Side-chain edits in a minibinder against the tellurite resistance protein TerB

A binder for a helical protein rich in both charged and nonpolar residues must bury greasy surface without stranding charges away from water. The target here is TerB from Pseudomonadota, possibly a single domain of it, and the binder has 71 residues. All structures and outcomes are computed predictions, untested by experiment.

Target sequence: MLSNFLQQARSKLSELKNDALKYKSKEFLNAALGGSALVILADGKIDPQEKVKMMAFIENHEALSIYDTSEVVKTWKDYIDTLEMDADIGGAKAMAALGKIKGKDDQARLVLRMVCAIGAADGDFDADERRVAAKIALELGLDPAEFDLK

Starting binder: QPPLTMEQLLMLLWFVEYTEKIKDEKKKEKLGERFEKYYNKLRKNPGDKEAAVKAFETLDEMKELIKEENQ

Computed backbone of the complex, before any changes:
């Protein structure tokens, strides 16, 4: 019955609310997940098959393994929801997150590599995705030409 | 009971949000039962890609219903 299932879902989500020992910098996490959401939504939609592929990428990416599962999922969901609701508001939010790691060269390069890997995951890194990745590179303080994003 | 995967957690976050927003009780129950069916398949076999796609499709239908109700 739907009400019983909904109660179980709420209970499981409540169990994941408490992340009392989170000392890791959230700037990298927000930049990585905000940037990935921008690339995935470059054409304005993310379909269910892309959601499956993206979650597999996020779950297995080594740079994200130091963060709590619920934090990663909640952060990514928030970027996706905001972008799908209003591309300008979601875009500004994601770009602001990227701007916070500008000047942190190793983190910025890793984020941009993650963004490019996501865009290329299905074998087609199209012009819209490359254009968004180039804007991300500039926001990170990186040269798009270095990453073949011209 | 095995722990939730990130995929399953994401699905539940959207499911709970969308069920709180849908006004049409009949459509909410129908879509909720469809989601539960595929979510339970995915709980039994986290590698069931077809069930995962169908669960996300159901969530997209719930999201579209919310958009229609808020026009």

Each round edits the baseline, meaning the best design so far. Edits always refer to the binder. The first baseline is the starting design, which has no reliably predicted binding mode.

Round 1. E7N, in helix 1, scores far above the start and becomes the baseline. A defined pose appears, with the new asparagine hydrogen-bonding to target Arg130 and, through a backbone bond, to Asp148. A neutral amide may suit this spot because glutamate would repel that aspartate.

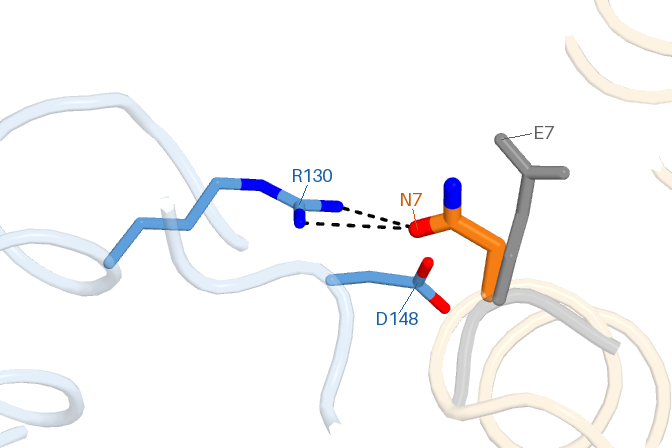
E7N near target Arg130 and Asp148, with the old binder laid onto the new pose; in close-ups, old side chains are gray, new ones orange and target residues blue. Here and below, any dashes link polar atoms that lie close in one sampled model; the text counts only contacts that most of the models share.

Round 2. W14Y, in helix 1, scores below the baseline. The tryptophan lies against target Ala120, Gly123, Asp124 and Phe125, donating a hydrogen bond to the Ala120 backbone. With tyrosine the binder moves, and the ring instead meets target Lys77 and hydrogen-bonds to Asp81. Tryptophan stays.

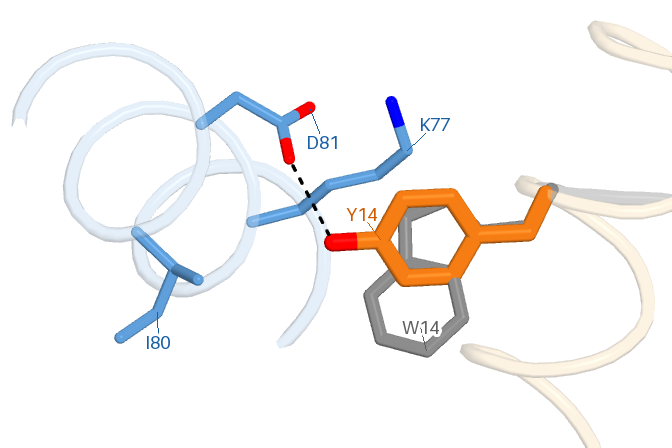
W14Y with target Lys77, Ile80 and Asp81, the old binder overlaid on the new pose.

Round 3. N7M+L13K, both in helix 1, scores far below the baseline, with no dependable pose. The pair removes the hydrogen-bonding amide at position 7 and puts a charge where binder Leu13 touches the target's Leu13 and Ala117. Either change could be responsible.

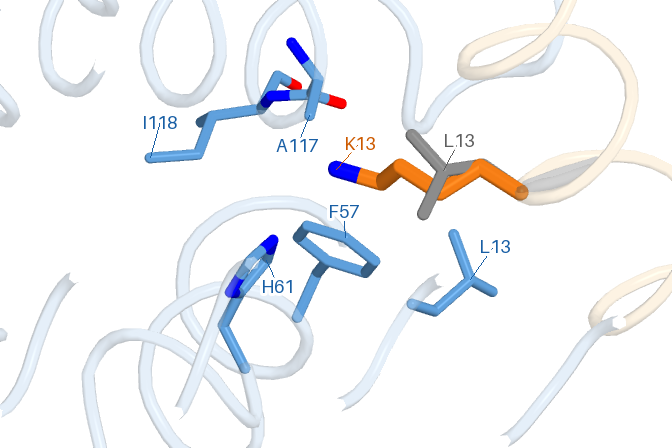
L13K overlaid on the earlier pose, with target Leu13, Phe57, His61, Ala117 and Ile118.

Round 4. L10I+E68K, in helices 1 and 3, scores above the baseline and is carried forward. Isoleucine covers target Ala120 and Phe125 just as leucine does, neither residue at position 68 makes a lasting contact, and binder Asn7 loses some contact with target Asp148. These contacts do not explain the gain.

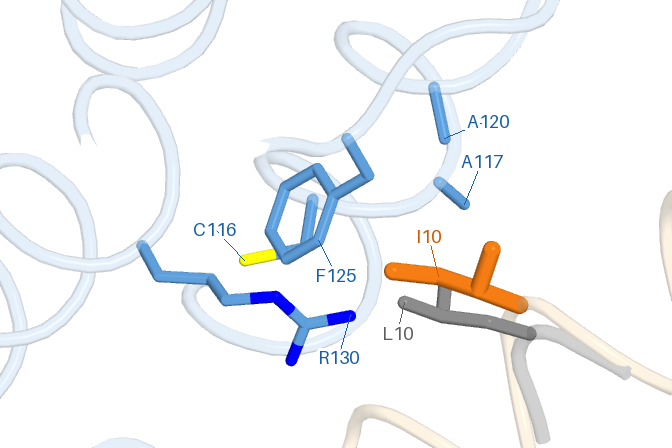
L10I with target Cys116, Ala117, Ala120, Phe125 and Arg130.

Round 5. With L9V+I10K, in helix 1, the design scores far below the baseline and its placement becomes uncertain. Valine shortens a side chain that reaches target Leu16 and Arg113, while lysine brings charge to nonpolar Ala120 and Phe125. Both plausibly cost hydrophobic packing.

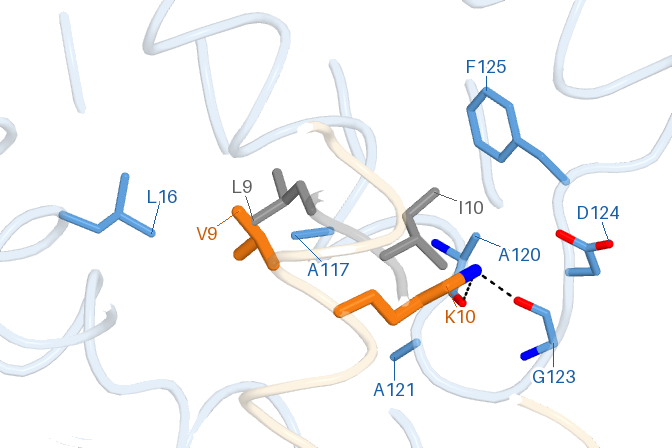
L9V+I10K with target Leu16, Ala117, Ala120, Ala121, Gly123, Asp124 and Phe125.

Round 6. T5Y+W14L also scores far below the baseline, leaving no reliable pose. Binder Thr5, in the loop before helix 1, rests on target Asp148, where tyrosine may be too bulky. Leucine at position 14 lacks both the broad ring and the donor to the target's Ala120 backbone.

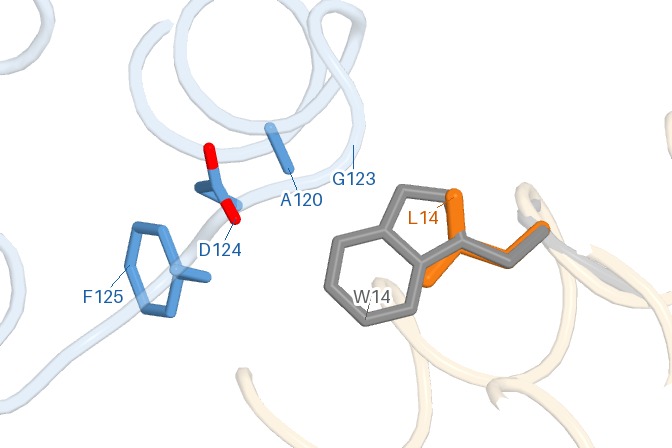
W14L overlaid on the earlier pose, with target Ala120, Gly123, Asp124 and Phe125.

Round 7. K28W+F35W, in helix 2, scores far below the baseline. The original residues touch target Leu2 and Phe5, respectively, and with two tryptophans no clear pose survives. Added bulk may be hard to accommodate beside the target's N-terminus.

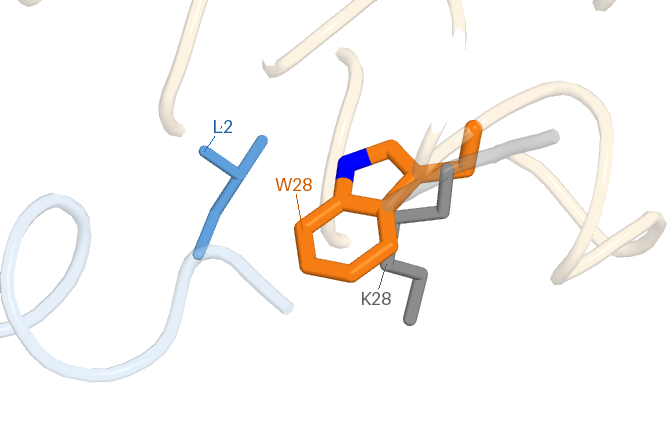
K28W with target Leu2.

Round 8. The single loop edit T5V scores far below the baseline. The binder shifts, exchanging threonine's contact with target Asp148 for a glancing one between valine and Glu59. The side chains are similar in size, which suggests that the hydroxyl matters, perhaps by capping helix 1.

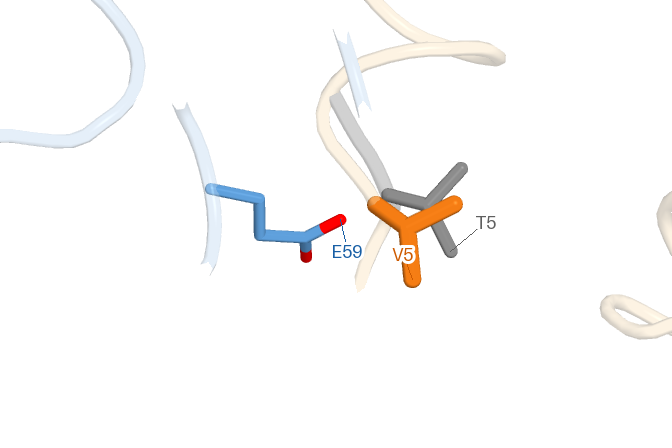
T5V with target Glu59, the old binder overlaid on the new pose.

Round 9. L13I+E20T, in helix 1, scores about level with the baseline and is not kept. Isoleucine preserves the packing on target Leu13 and Ala117, but threonine only grazes target Arg10, with which glutamate forms a salt bridge. That bridge appears dispensable, although renewed contact between binder Asn7 and target Asp148 may compensate.

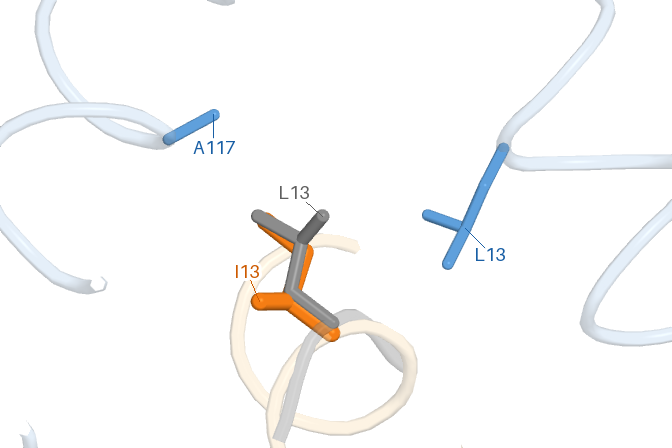
L13I with target Leu13 and Ala117.

Round 10. N7L+W14I, in helix 1, scores far below the baseline and cannot be placed with confidence. These aliphatic side chains cannot supply the hydrogen bonds from binder Asn7 to target Arg130 and Asp148, or from Trp14 to target Ala120. Their separate effects are unresolved.

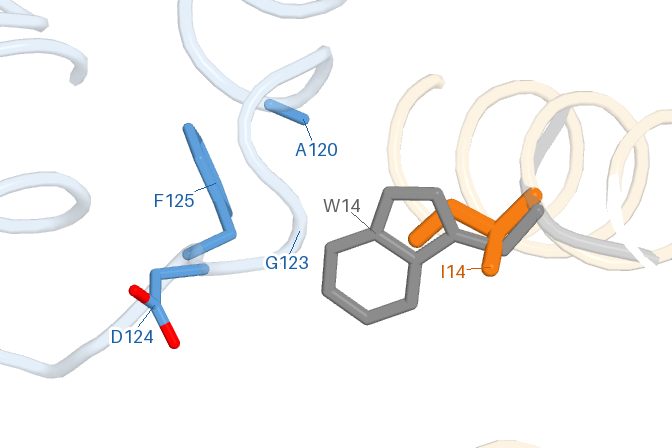
W14I overlaid on the earlier pose, with target Ala120, Gly123, Asp124 and Phe125.

Round 11. E20D, in helix 1, scores roughly even with the baseline, which stands. The shorter acid still forms the salt bridge to target Arg10, so length seems unimportant here.

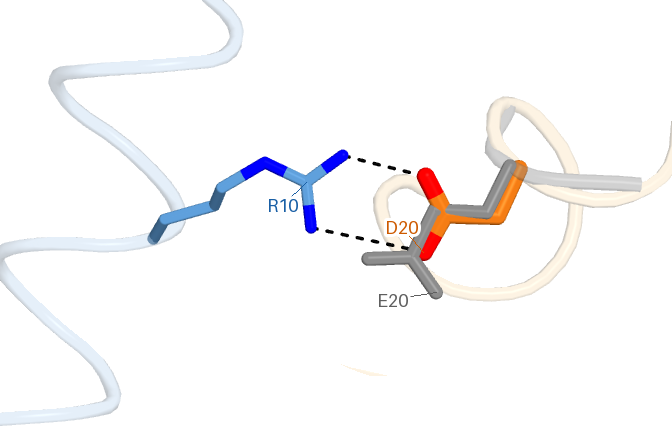
E20D with target Arg10.

Round 12. N7M alone scores above the baseline and replaces it. The pose changes: position 7 gives up hydrogen bonds to target Arg130 and Asp148 and packs against Val52 and Met55, a nonpolar patch suited to flexible methionine. Binder Met6 leaves target Arg113, Cys116 and Phe147 for Ile58 and Glu59. Met6 moves similarly in rounds 2 and 8 without benefit, so the new packing at position 7 probably matters.

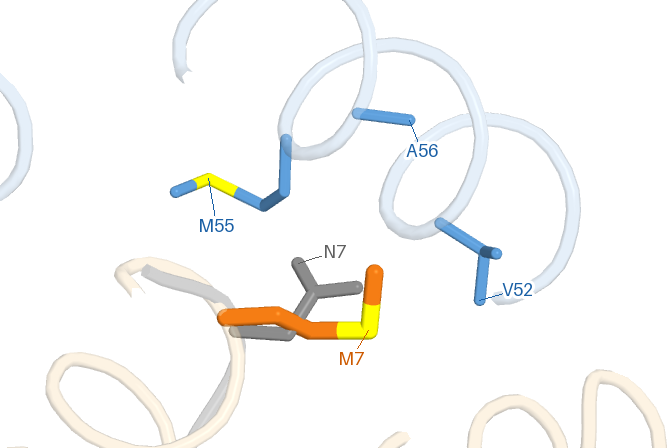
N7M with target Val52, Met55 and Ala56, the old binder overlaid on the new pose.

Round 13. I10L+Y39F, in helices 1 and 2, scores above the baseline, and both edits are kept. Leucine retains isoleucine's contacts with target Met55, Val73 and Lys77 and adds Trp76, perhaps because it branches farther from the backbone. Position 39 touches target Phe5 with either ring. Elsewhere, binder Trp14 gains target Lys51, and binder Glu64 loses a salt bridge to Lys45. The credit cannot be divided.

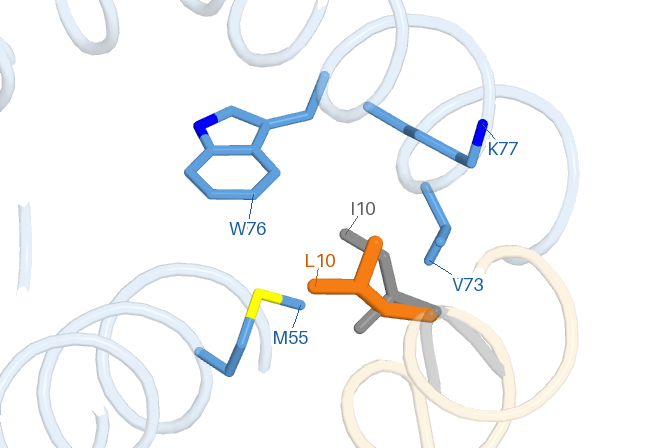
I10L with target Met55, Val73, Trp76 and Lys77.

Round 14. L13K, in helix 1, scores far below the baseline, and the pose is no longer well defined. Binder Leu13 lies against target Leu13, Lys74 and Lys77, so the new lysine probably suffers from both burial and charge repulsion. This also points to L13K as the likely liability in round 3.

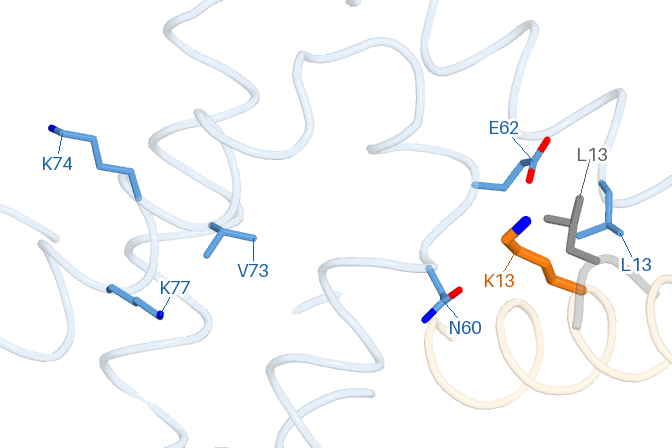
L13K with target Leu13, Asn60, Glu62, Val73, Lys74 and Lys77.

Round 15. Q1N+W14Y scores below the baseline. At the binder's N-terminus, either amide hydrogen-bonds to target Lys12. In helix 1, tyrosine keeps tryptophan's contact with target Lys77 and hydrogen bond to Asp81, and packs on that aspartate, but loses Lys51. The lost contact may contribute, though the edits are not separated.

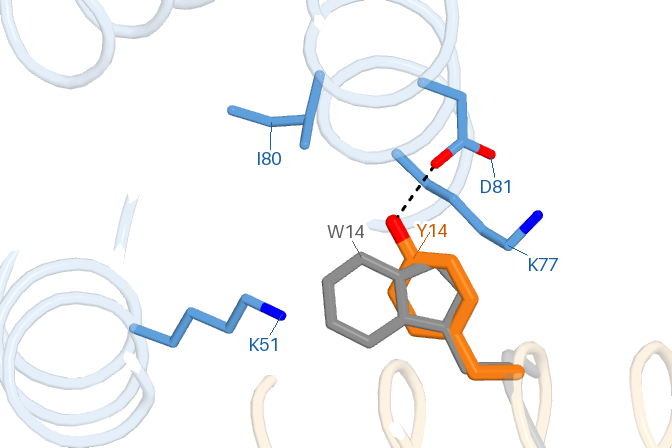
W14Y with target Lys51, Lys77, Ile80 and Asp81.

Round 16. E36K+A52K, in helices 2 and 3, scores far below the baseline. Position 36 still touches target Phe5, position 52 still touches target Val52, and binder Leu9 loses target Ser70. The contacts change too little to explain the drop, though a charge against nonpolar Val52 could be costly.

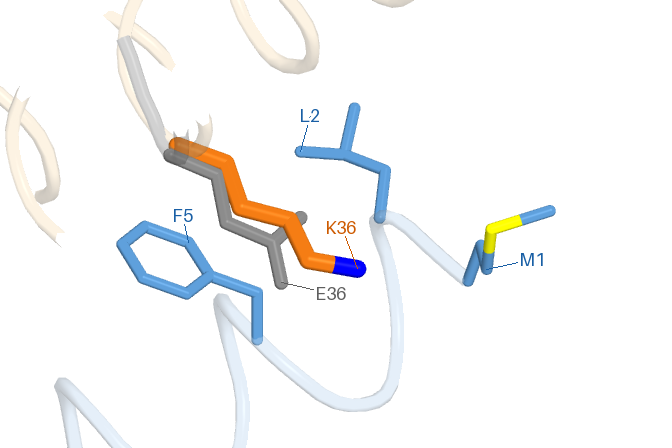
E36K with target Met1, Leu2 and Phe5.

Round 17. L10I+E36K, in helices 1 and 2, scores below the baseline. Isoleucine loses target Trp76, and position 36 no longer holds against target Phe5. Binder Leu9 also slips off target Thr69 and Ser70. This fits a preference for leucine at position 10 in this pose, but E36K could equally be the cause.

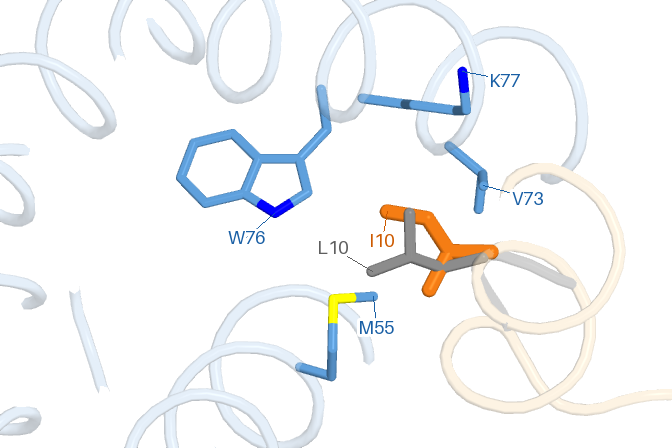
L10I with target Met55, Val73, Trp76 and Lys77.

Round 18. L12A+W14Y, in helix 1, scores above the baseline and is adopted. Alanine gives up leucine's packing on target Ala9 and Leu13, while binder Leu4, Leu9 and Leu13 also lose contacts near the target's N-terminus. Tyrosine again packs on target Lys77 and hydrogen-bonds to Asp81, losing Lys51. Since W14Y accompanies lower scores in rounds 2 and 15, the gain may depend on L12A, perhaps by freeing the helix to settle, but L12A is never tested alone.

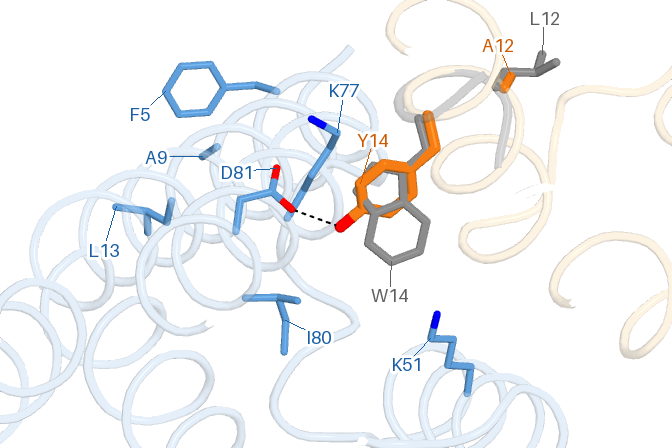
L12A+W14Y with target Phe5, Ala9, Leu13, Lys51, Lys77, Ile80 and Asp81.

The round 18 design is the best overall. It scores far above the start, has a confidently predicted interface, and carries the net edits E7M+L12A+W14Y+Y39F+E68K.

Final binder: QPPLTMMQLLMALYFVEYTEKIKDEKKKEKLGERFEKYFNKLRKNPGDKEAAVKAFETLDEMKELIKKENQ

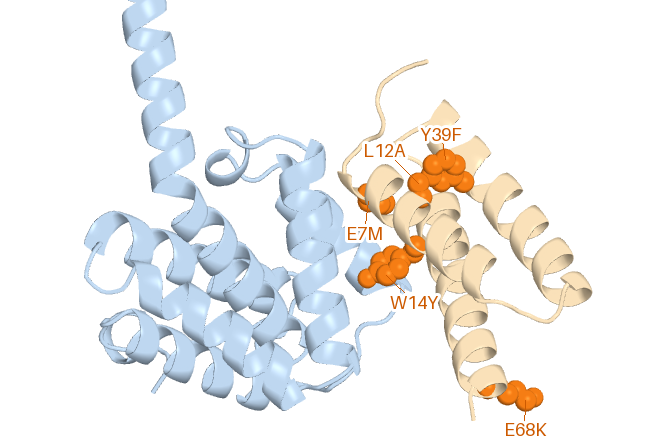
The final complex, with the target pale blue, the binder pale orange and side chains that differ from the start as orange spheres.

On this target, the predictions favor a nonpolar helix face laid across Val52, Met55, Ile58, Val72 and Val73. Binder Met6, Met7, Leu9 and Leu10 supply it, with flexible methionine preferred to asparagine at position 7. Binder position 13 needs an uncharged, aliphatic side chain beside target Lys77. Position 14 suits an aromatic hydrogen-bond donor for target Asp81, with tyrosine coming out ahead only alongside Ala12.

From helix 3, binder Ala52, Val53, Phe56 and Glu57 cover target Pro48, Gln49, Lys51 and Val52. Salt bridges join binder Glu17, Asp60 and Lys63 to target Lys77, Lys51 and Glu84, respectively, although Glu17 also sits near the like-charged Asp81. None of these binder residues is tested singly.

The clearest changes to avoid are lysine at binder position 13 and, at least in the earlier pose, valine in place of Thr5. Paired edits also argue, less firmly, against lysine at positions 10, 36 and 52, aliphatic residues at 14, and tryptophans at 28 and 35.